The target is an Activator of Hsp90 ATPase 1 family protein from Hirschia, possibly a single domain of it: MSTNEFNYTIYIDAPPQKVWDTITEHEGPRDWWSDTHMLSTFKSGSTIVFRRGENDDVQGEVLESEAPHKLIHTFRVGGFGPMYHEGVSLVTFQIETNGPSTMLTVKHQGFPDNSAVLKGVSKGWPAILSSMKSYIETGKALRYADWGDRIEQSKVQDDRPANKDNFQVI

The starting design is a 76-residue minibinder: SIFDAVLERAPDPDFLERLRRAIERARRMLREAGEDGDDDSDDRALLAILRVLRGYESGDPEAFRRALERAERALR

Here is the predicted structure of the unmutated complex.
């Protein structure tokens, strides 16, 4: 079976609606996602943008949105570099009850072989999801290195396929 | 809408009708999954959508035709 996708599940001690509201919130500070917001009306057919300050790191379109259980959107890295040229991938947020808690699954599919986007989101999604869980359950986001620090550290190391200027979210 | 753009790329009316039906069925399958989800149905619908998008993005009519055939099989 191919492993050319990202599939990650976490469990959150909160109702599904709270998880949905947190994912789709687009106002106020968003400490749990390194000042990145998913900007959308979250209606089928609407645009969606991952905006971090002045940067639109990712652009897409909402394909299905059924609050509080399912959000599906397309995903394309901004800029015109190699990650942009990988094309469009699909992201699914699935939110289900699991006894007294909520199970949140993120699937991210549609990557070519040796995808740089897949490698990037395989590190980004777990960090974001861990931080969001902490925020929902305790009111505090997890701390991790921001993109600026990671970019400077990357410049000291060997050139890697990881995003530099064109992919700085997730 | 990305699906409008995809439909505009159809090379002929028969292809367009098949493509429209495939997209509509895939989206219906995604909407009809319950809270527990029919993982097989969702997975097949997502696969079909991805195949259509990749065919569209290829710019190659033969690749697009093959992509639609594969999407239709996933939706059966």

The site is mostly a face of the target's β-strands and their adjoining loops, where nonpolar Leu63, Ile72 and Leu90 lie among charged residues such as Glu64, Lys70 and Lys107. The binder meets it with three helices. Every structure and outcome here is a computed prediction, with no assay behind it. Each mutant is compared with the template, the best design up to that point.

## Position 54

What does leucine in place of the binder's Arg54 do? The mutant ranks far worse, and no reliable complex emerges. From helix 3, Arg54 donates a hydrogen bond to the backbone of target Gly110. Leucine's side chain cannot, which probably costs the binder an anchor.

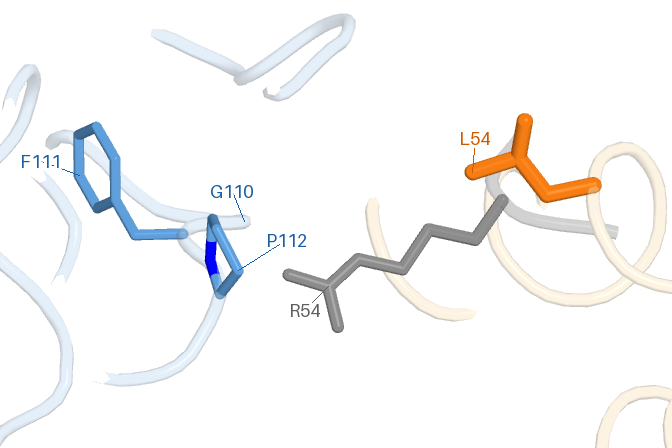
Leucine (orange) in place of Arg54 (gray), laid onto the template's pose near target Gly110, Phe111 and Pro112 (blue). In every panel, a dashed line is a polar contact in that particular model; some don't hold up in repeat predictions, and the text doesn't count them.

## Position 46

How about lysine in place of Leu46, also in helix 3? This is predicted to boost binding. Leucine rests against target Ile72, whereas lysine lies along Leu90 and hydrogen-bonds to Thr92. A greasy stem with a polar tip seems to suit this mixed surface, even though binder Leu30 loses its backbone hydrogen bond to target Lys70. Lys46 joins the template.

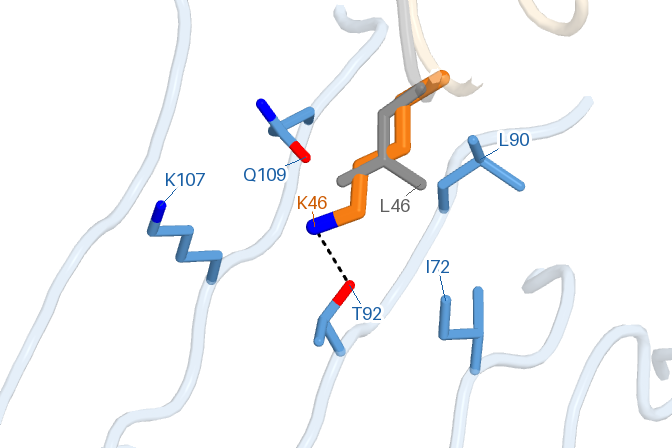
Lysine in place of Leu46, with target Ile72, Leu90 and Thr92.

## Positions 31, 34 and 53

What follows from lysine in place of Arg31, asparagine in place of Gly34 and arginine in place of Leu53? The predicted effect is strongly negative, and the binder's placement becomes uncertain. In the template, Arg31 leans on target Glu64, Gly34 grazes Glu66 and Lys70, and Leu53 covers Val88. A charge against that valine may be costly, but no substitution here is tested alone.

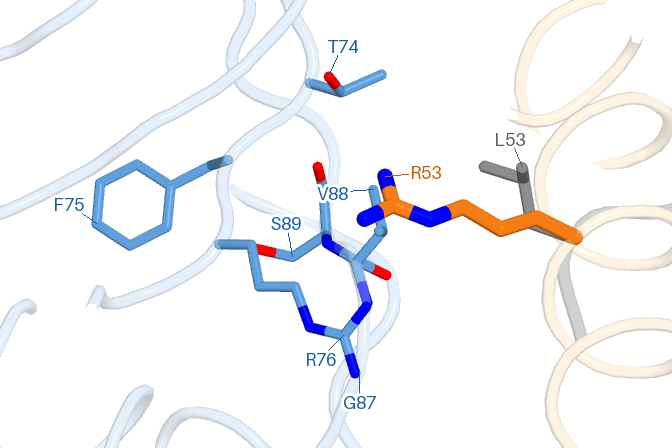
Arginine in place of Leu53, laid onto the template's pose near target Thr74, Arg76 and Val88.

## Position 46 again

What happens with alanine in place of Lys46? The mutant is predicted to bind more weakly. Alanine only brushes target Leu90 and Gln109 and cannot bond to Thr92. The binder's Asp42 also loses its salt bridge to Lys70, and its Ile49 leaves Leu63 and Leu90. New salt bridges from binder Arg27 and Arg31 to Glu64 apparently fail to compensate, so lysine stays.

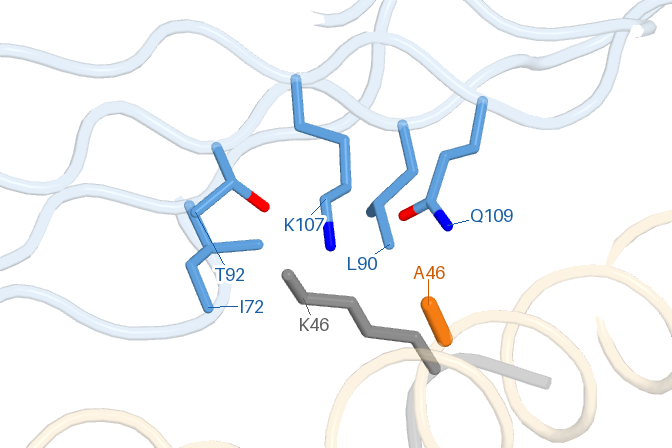
Alanine in place of Lys46, with target Leu90, Thr92 and Gln109.

## Position 57

And threonine in place of Glu57, in the loop after helix 3? It ranks far worse. Threonine keeps the contact with target Gly87 but lacks glutamate's hydrogen bond to the Val88 backbone. Binder Arg54, which in this template also bonds to that backbone, lets go of it, and Ile49 leaves target Leu90. The cost may lie in these disturbed neighbours.

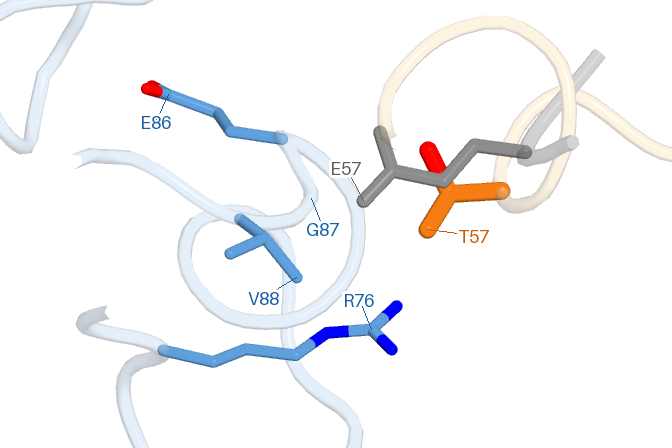
Threonine in place of Glu57, with target Gly87 and Val88.

## Back to position 54

What of threonine in place of Arg54? This is predicted to diminish binding sharply, with no trustworthy arrangement of the two chains. Arginine reaches the backbone of both Val88 and Gly110 on the target. Threonine can donate a hydrogen bond but is much shorter, suggesting that reach matters as well as polarity.

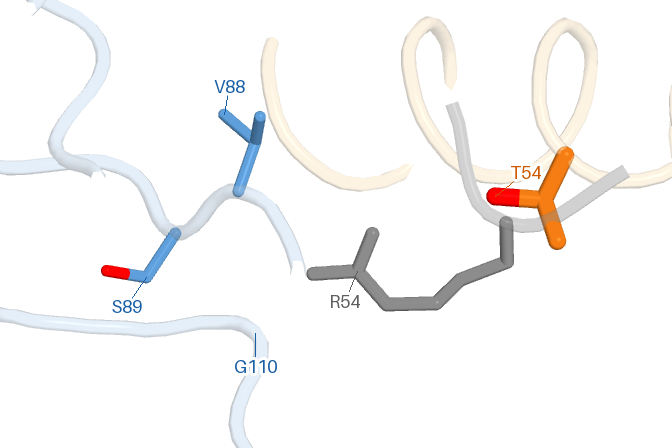
Threonine in place of Arg54, laid onto the template's pose near target Val88, Ser89 and Gly110.

## Positions 1, 3 and 57

What comes of phenylalanine in place of Ser1, leucine in place of Phe3 and phenylalanine in place of Glu57? Together they rank far worse, and the docking is unresolved. Ser1 hardly meets target Glu61, but Phe3 covers Leu63 and Glu57 bonds to the Val88 backbone. The mutant gives up both that aromatic ring and that polar group, and their effects cannot be separated.

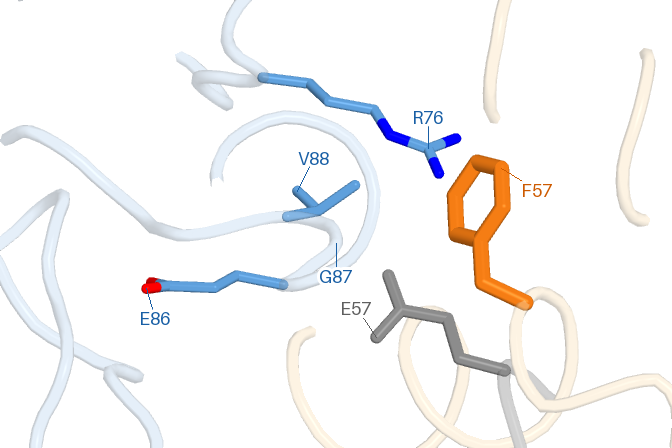
Phenylalanine in place of Glu57, with target Arg76, Gly87 and Val88.

## Position 50

How does phenylalanine in place of Leu50 fare? It is predicted to bind far more weakly, without a dependable binding mode. From helix 3, leucine nestles against target Leu90, Gln109 and Gly110. Both side chains are hydrophobic, so shape is the likely problem: a broad, rigid ring may not fit.

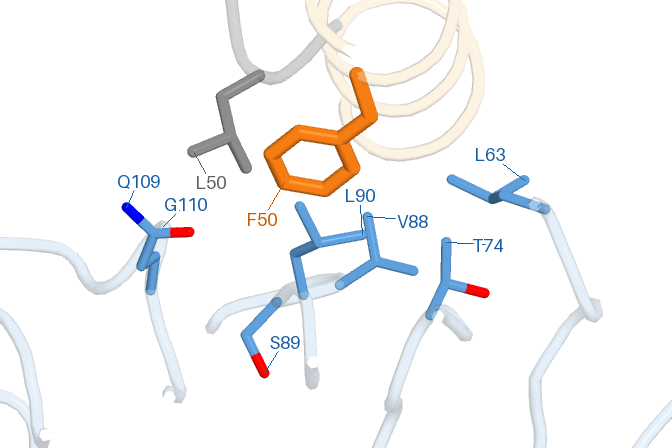
Phenylalanine in place of Leu50, with target Leu90, Gln109 and Gly110.

## Position 43

What about glutamate in place of Asp43, early in helix 3? The predicted effect is positive. In the current template, aspartate scarcely reaches target Lys107. Glutamate forms a salt bridge with it and a hydrogen bond to Gln109. The charge is unchanged, so the extra methylene probably supplies the missing reach. Glu43 is carried forward.

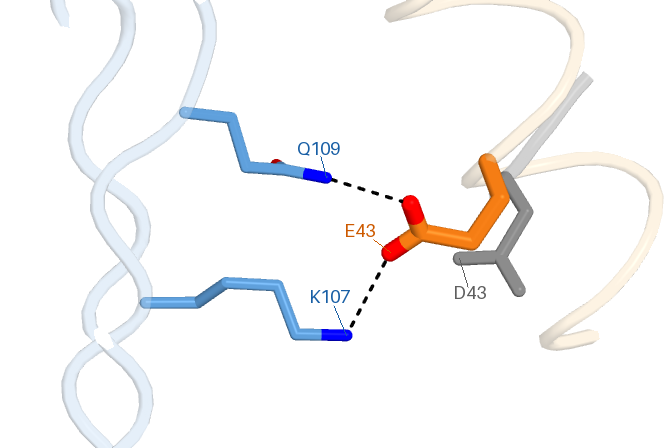
Glutamate in place of Asp43, with target Lys107 and Gln109.

## Position 57 again

What does arginine in place of Glu57 bring? The mutant ranks worse. Arginine trades the contacts with target Gly87 and Val88 for a hydrogen bond to Gln168 and contact with Ile170, near the target's C-terminus. It also sits close to the like-charged target Arg76, while binder Leu53 leaves Val88. In this setting the trade appears unfavorable, and glutamate stays.

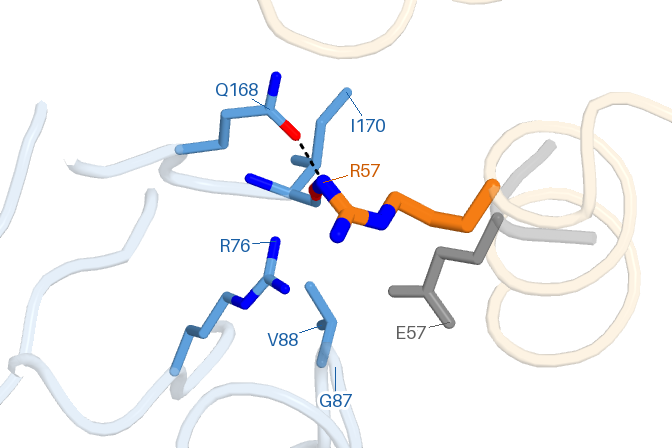
Arginine in place of Glu57, with target Arg76, Gln168 and Ile170.

## Positions 30, 50 and 57

Suppose we put phenylalanine in place of Leu30, methionine in place of Leu50 and lysine in place of Glu57: what then? The set is predicted to diminish binding greatly, and no convincing complex forms. Leu30 normally meets target Ile72, and Leu50 meets Leu90, Gln109 and Gly110. Reshaping either could spoil the fit, though the charge reversal beside target Gly87 may also contribute.

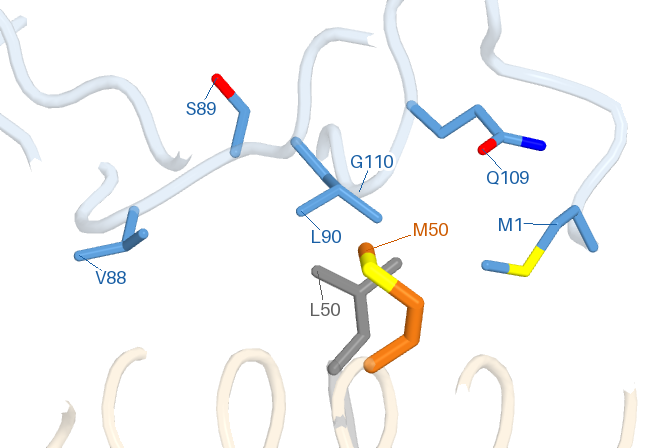
Methionine in place of Leu50, with target Leu90, Gln109 and Gly110.

## Positions 30, 31 and 57

How do tyrosine in place of Leu30, histidine in place of Arg31 and leucine in place of Glu57 perform? They rank far worse, leaving the binder's position in doubt. Rings replace the helix 2 side chains that touch target Ile72 and Glu64, and leucine cannot make glutamate's bond to Val88. Crowding is plausible, but the cause is not isolated.

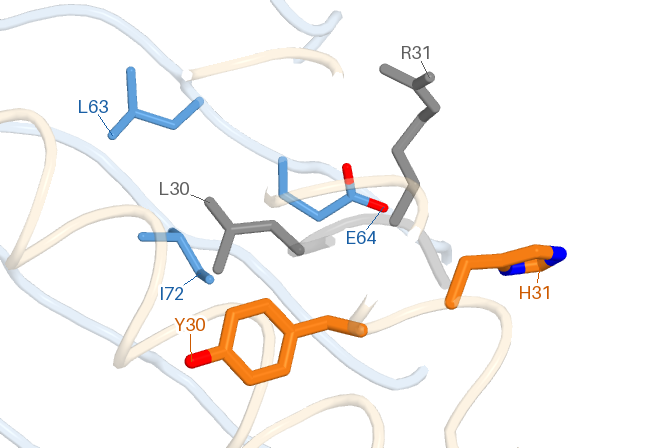
Tyrosine in place of Leu30 and histidine in place of Arg31, laid onto the template's pose near target Leu63, Glu64 and Ile72.

## Positions 1, 43 and 54

What results from threonine in place of Ser1, lysine in place of Glu43 and glutamate in place of Arg54? The predicted effect is heavily negative, with no settled pose. Ser1 makes little contact to begin with. Lys43, however, would face the positive target Lys107, and Glu54 cannot donate hydrogen bonds to the backbone of Val88 and Gly110. Either charge reversal could be responsible.

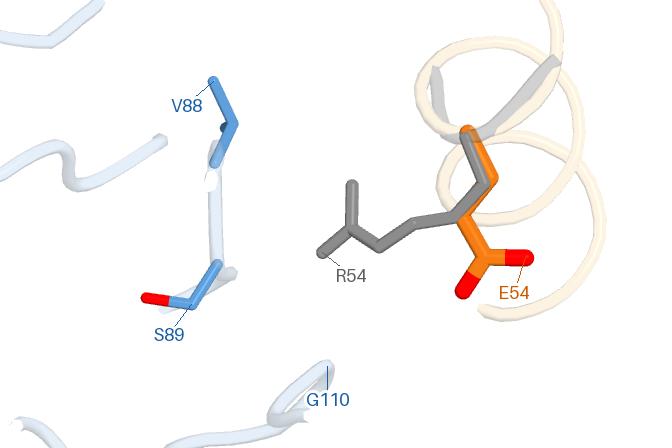
Glutamate in place of Arg54, laid onto the template's pose near target Val88, Ser89 and Gly110.

## Positions 34, 42 and 57

What do valine in place of Gly34, glutamate in place of Asp42 and arginine in place of Glu57 do? This mutant is predicted to bind far more tightly. Where glycine offers no side chain, valine presses against target Glu64, Glu66 and Lys70, plausibly filling a gap beside helix 2. Glu42 preserves the salt bridge to Lys70, and Arg57 has no lasting target contact. Elsewhere in the binder, Arg54 gains a bond to the target's Glu86 backbone, Leu30 reaches Glu64 and Leu50 reaches Ser89.

Arg57 alone ranks worse, so its effect may depend on its companions, or they may outweigh it. No single substitution can take the credit, and all three enter the template.

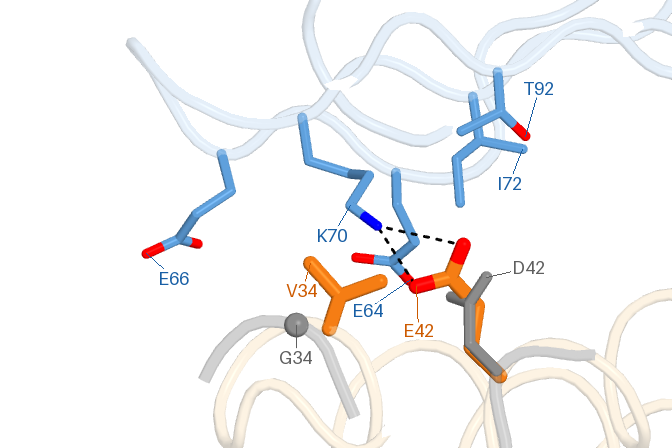
Valine in place of Gly34 and glutamate in place of Asp42, with target Glu64, Glu66 and Lys70.

## Positions 27, 50 and 54

What about methionine in place of Arg27, phenylalanine in place of Leu50 and tyrosine in place of Arg54? The combination ranks far worse and cannot be placed reliably. Arg27 only skims target Ser44, Leu63 and Glu64. Leu50, though, fits against Ser89, Leu90, Gln109 and Gly110, and Arg54 bonds to the backbone of Glu86, Val88 and Gly110. The result agrees with the earlier single substitutions at 50 and 54.

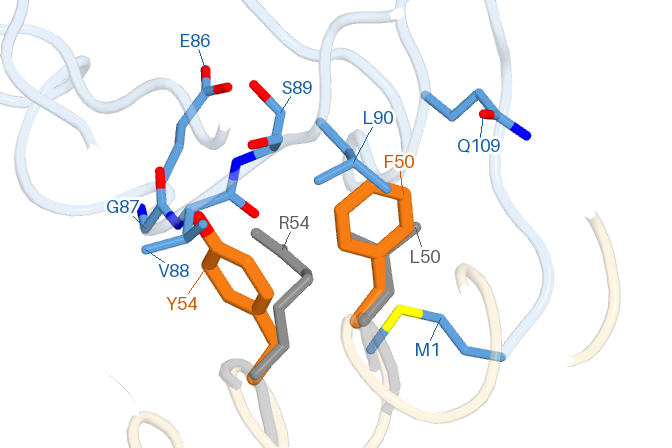
Tyrosine in place of Arg54 and phenylalanine in place of Leu50, laid onto the template's pose near target Glu86, Val88 and Leu90.

## Position 46 revisited

How does alanine in place of Lys46 fare in this template? It is predicted to bind much more weakly. Lysine now spans target Ile72 and Leu90 and hydrogen-bonds to Thr92 and Gln109, despite the like charge of nearby Lys107. Alanine retains just a faint touch of Leu90, and binder Arg54 loses its bond to target Glu86. The larger penalty may reflect lysine's wider role here.

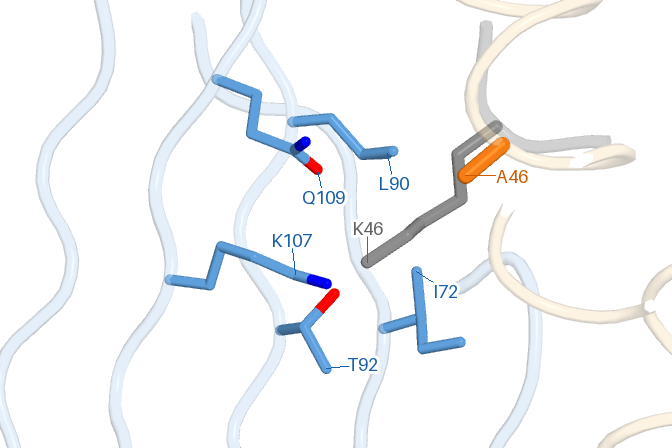
Alanine in place of Lys46, with target Ile72, Leu90, Thr92 and Gln109.

## What the target asks of a binder

The best design overall carries Val34, Glu42, Glu43, Lys46 and Arg57. It ranks far better than the start, and its interface is predicted with confidence: SIFDAVLERAPDPDFLERLRRAIERARRMLREAVEDGDDDSEERAKLAILRVLRGYRSGDPEAFRRALERAERALR

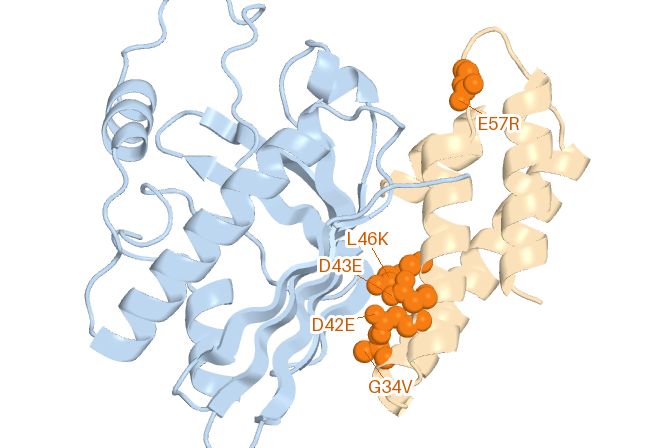
The final complex, with the target pale blue, the binder pale orange and the side chains that differ from the start as orange spheres.

The predictions favor an interface carried by binder helix 3. Position 54 prefers arginine, a long donor that reaches the target backbone at Glu86, Val88 and Gly110. Position 50 prefers leucine against Leu90, and position 46 prefers lysine, with its stem over Ile72 and Leu90 and its tip at Thr92 and Gln109. Glutamate at 43 reaches Lys107, while an acid at 42 pairs with Lys70.

Binder Ile2, Phe3, Leu30 and Ile49 supply nonpolar cover around target Leu63, Ile72 and Val88, and Val34 sits over Glu64, Glu66 and Lys70, though none of these is tested alone.

The predictions argue against replacing Arg54, putting phenylalanine at 50 or trimming Lys46 to alanine. Rings at 30 and a positive charge at 43 are suspect, but appear only in combinations. Position 57 calls for care: threonine or arginine alone ranks worse than glutamate, yet the best design has arginine there and makes no steady contact through it.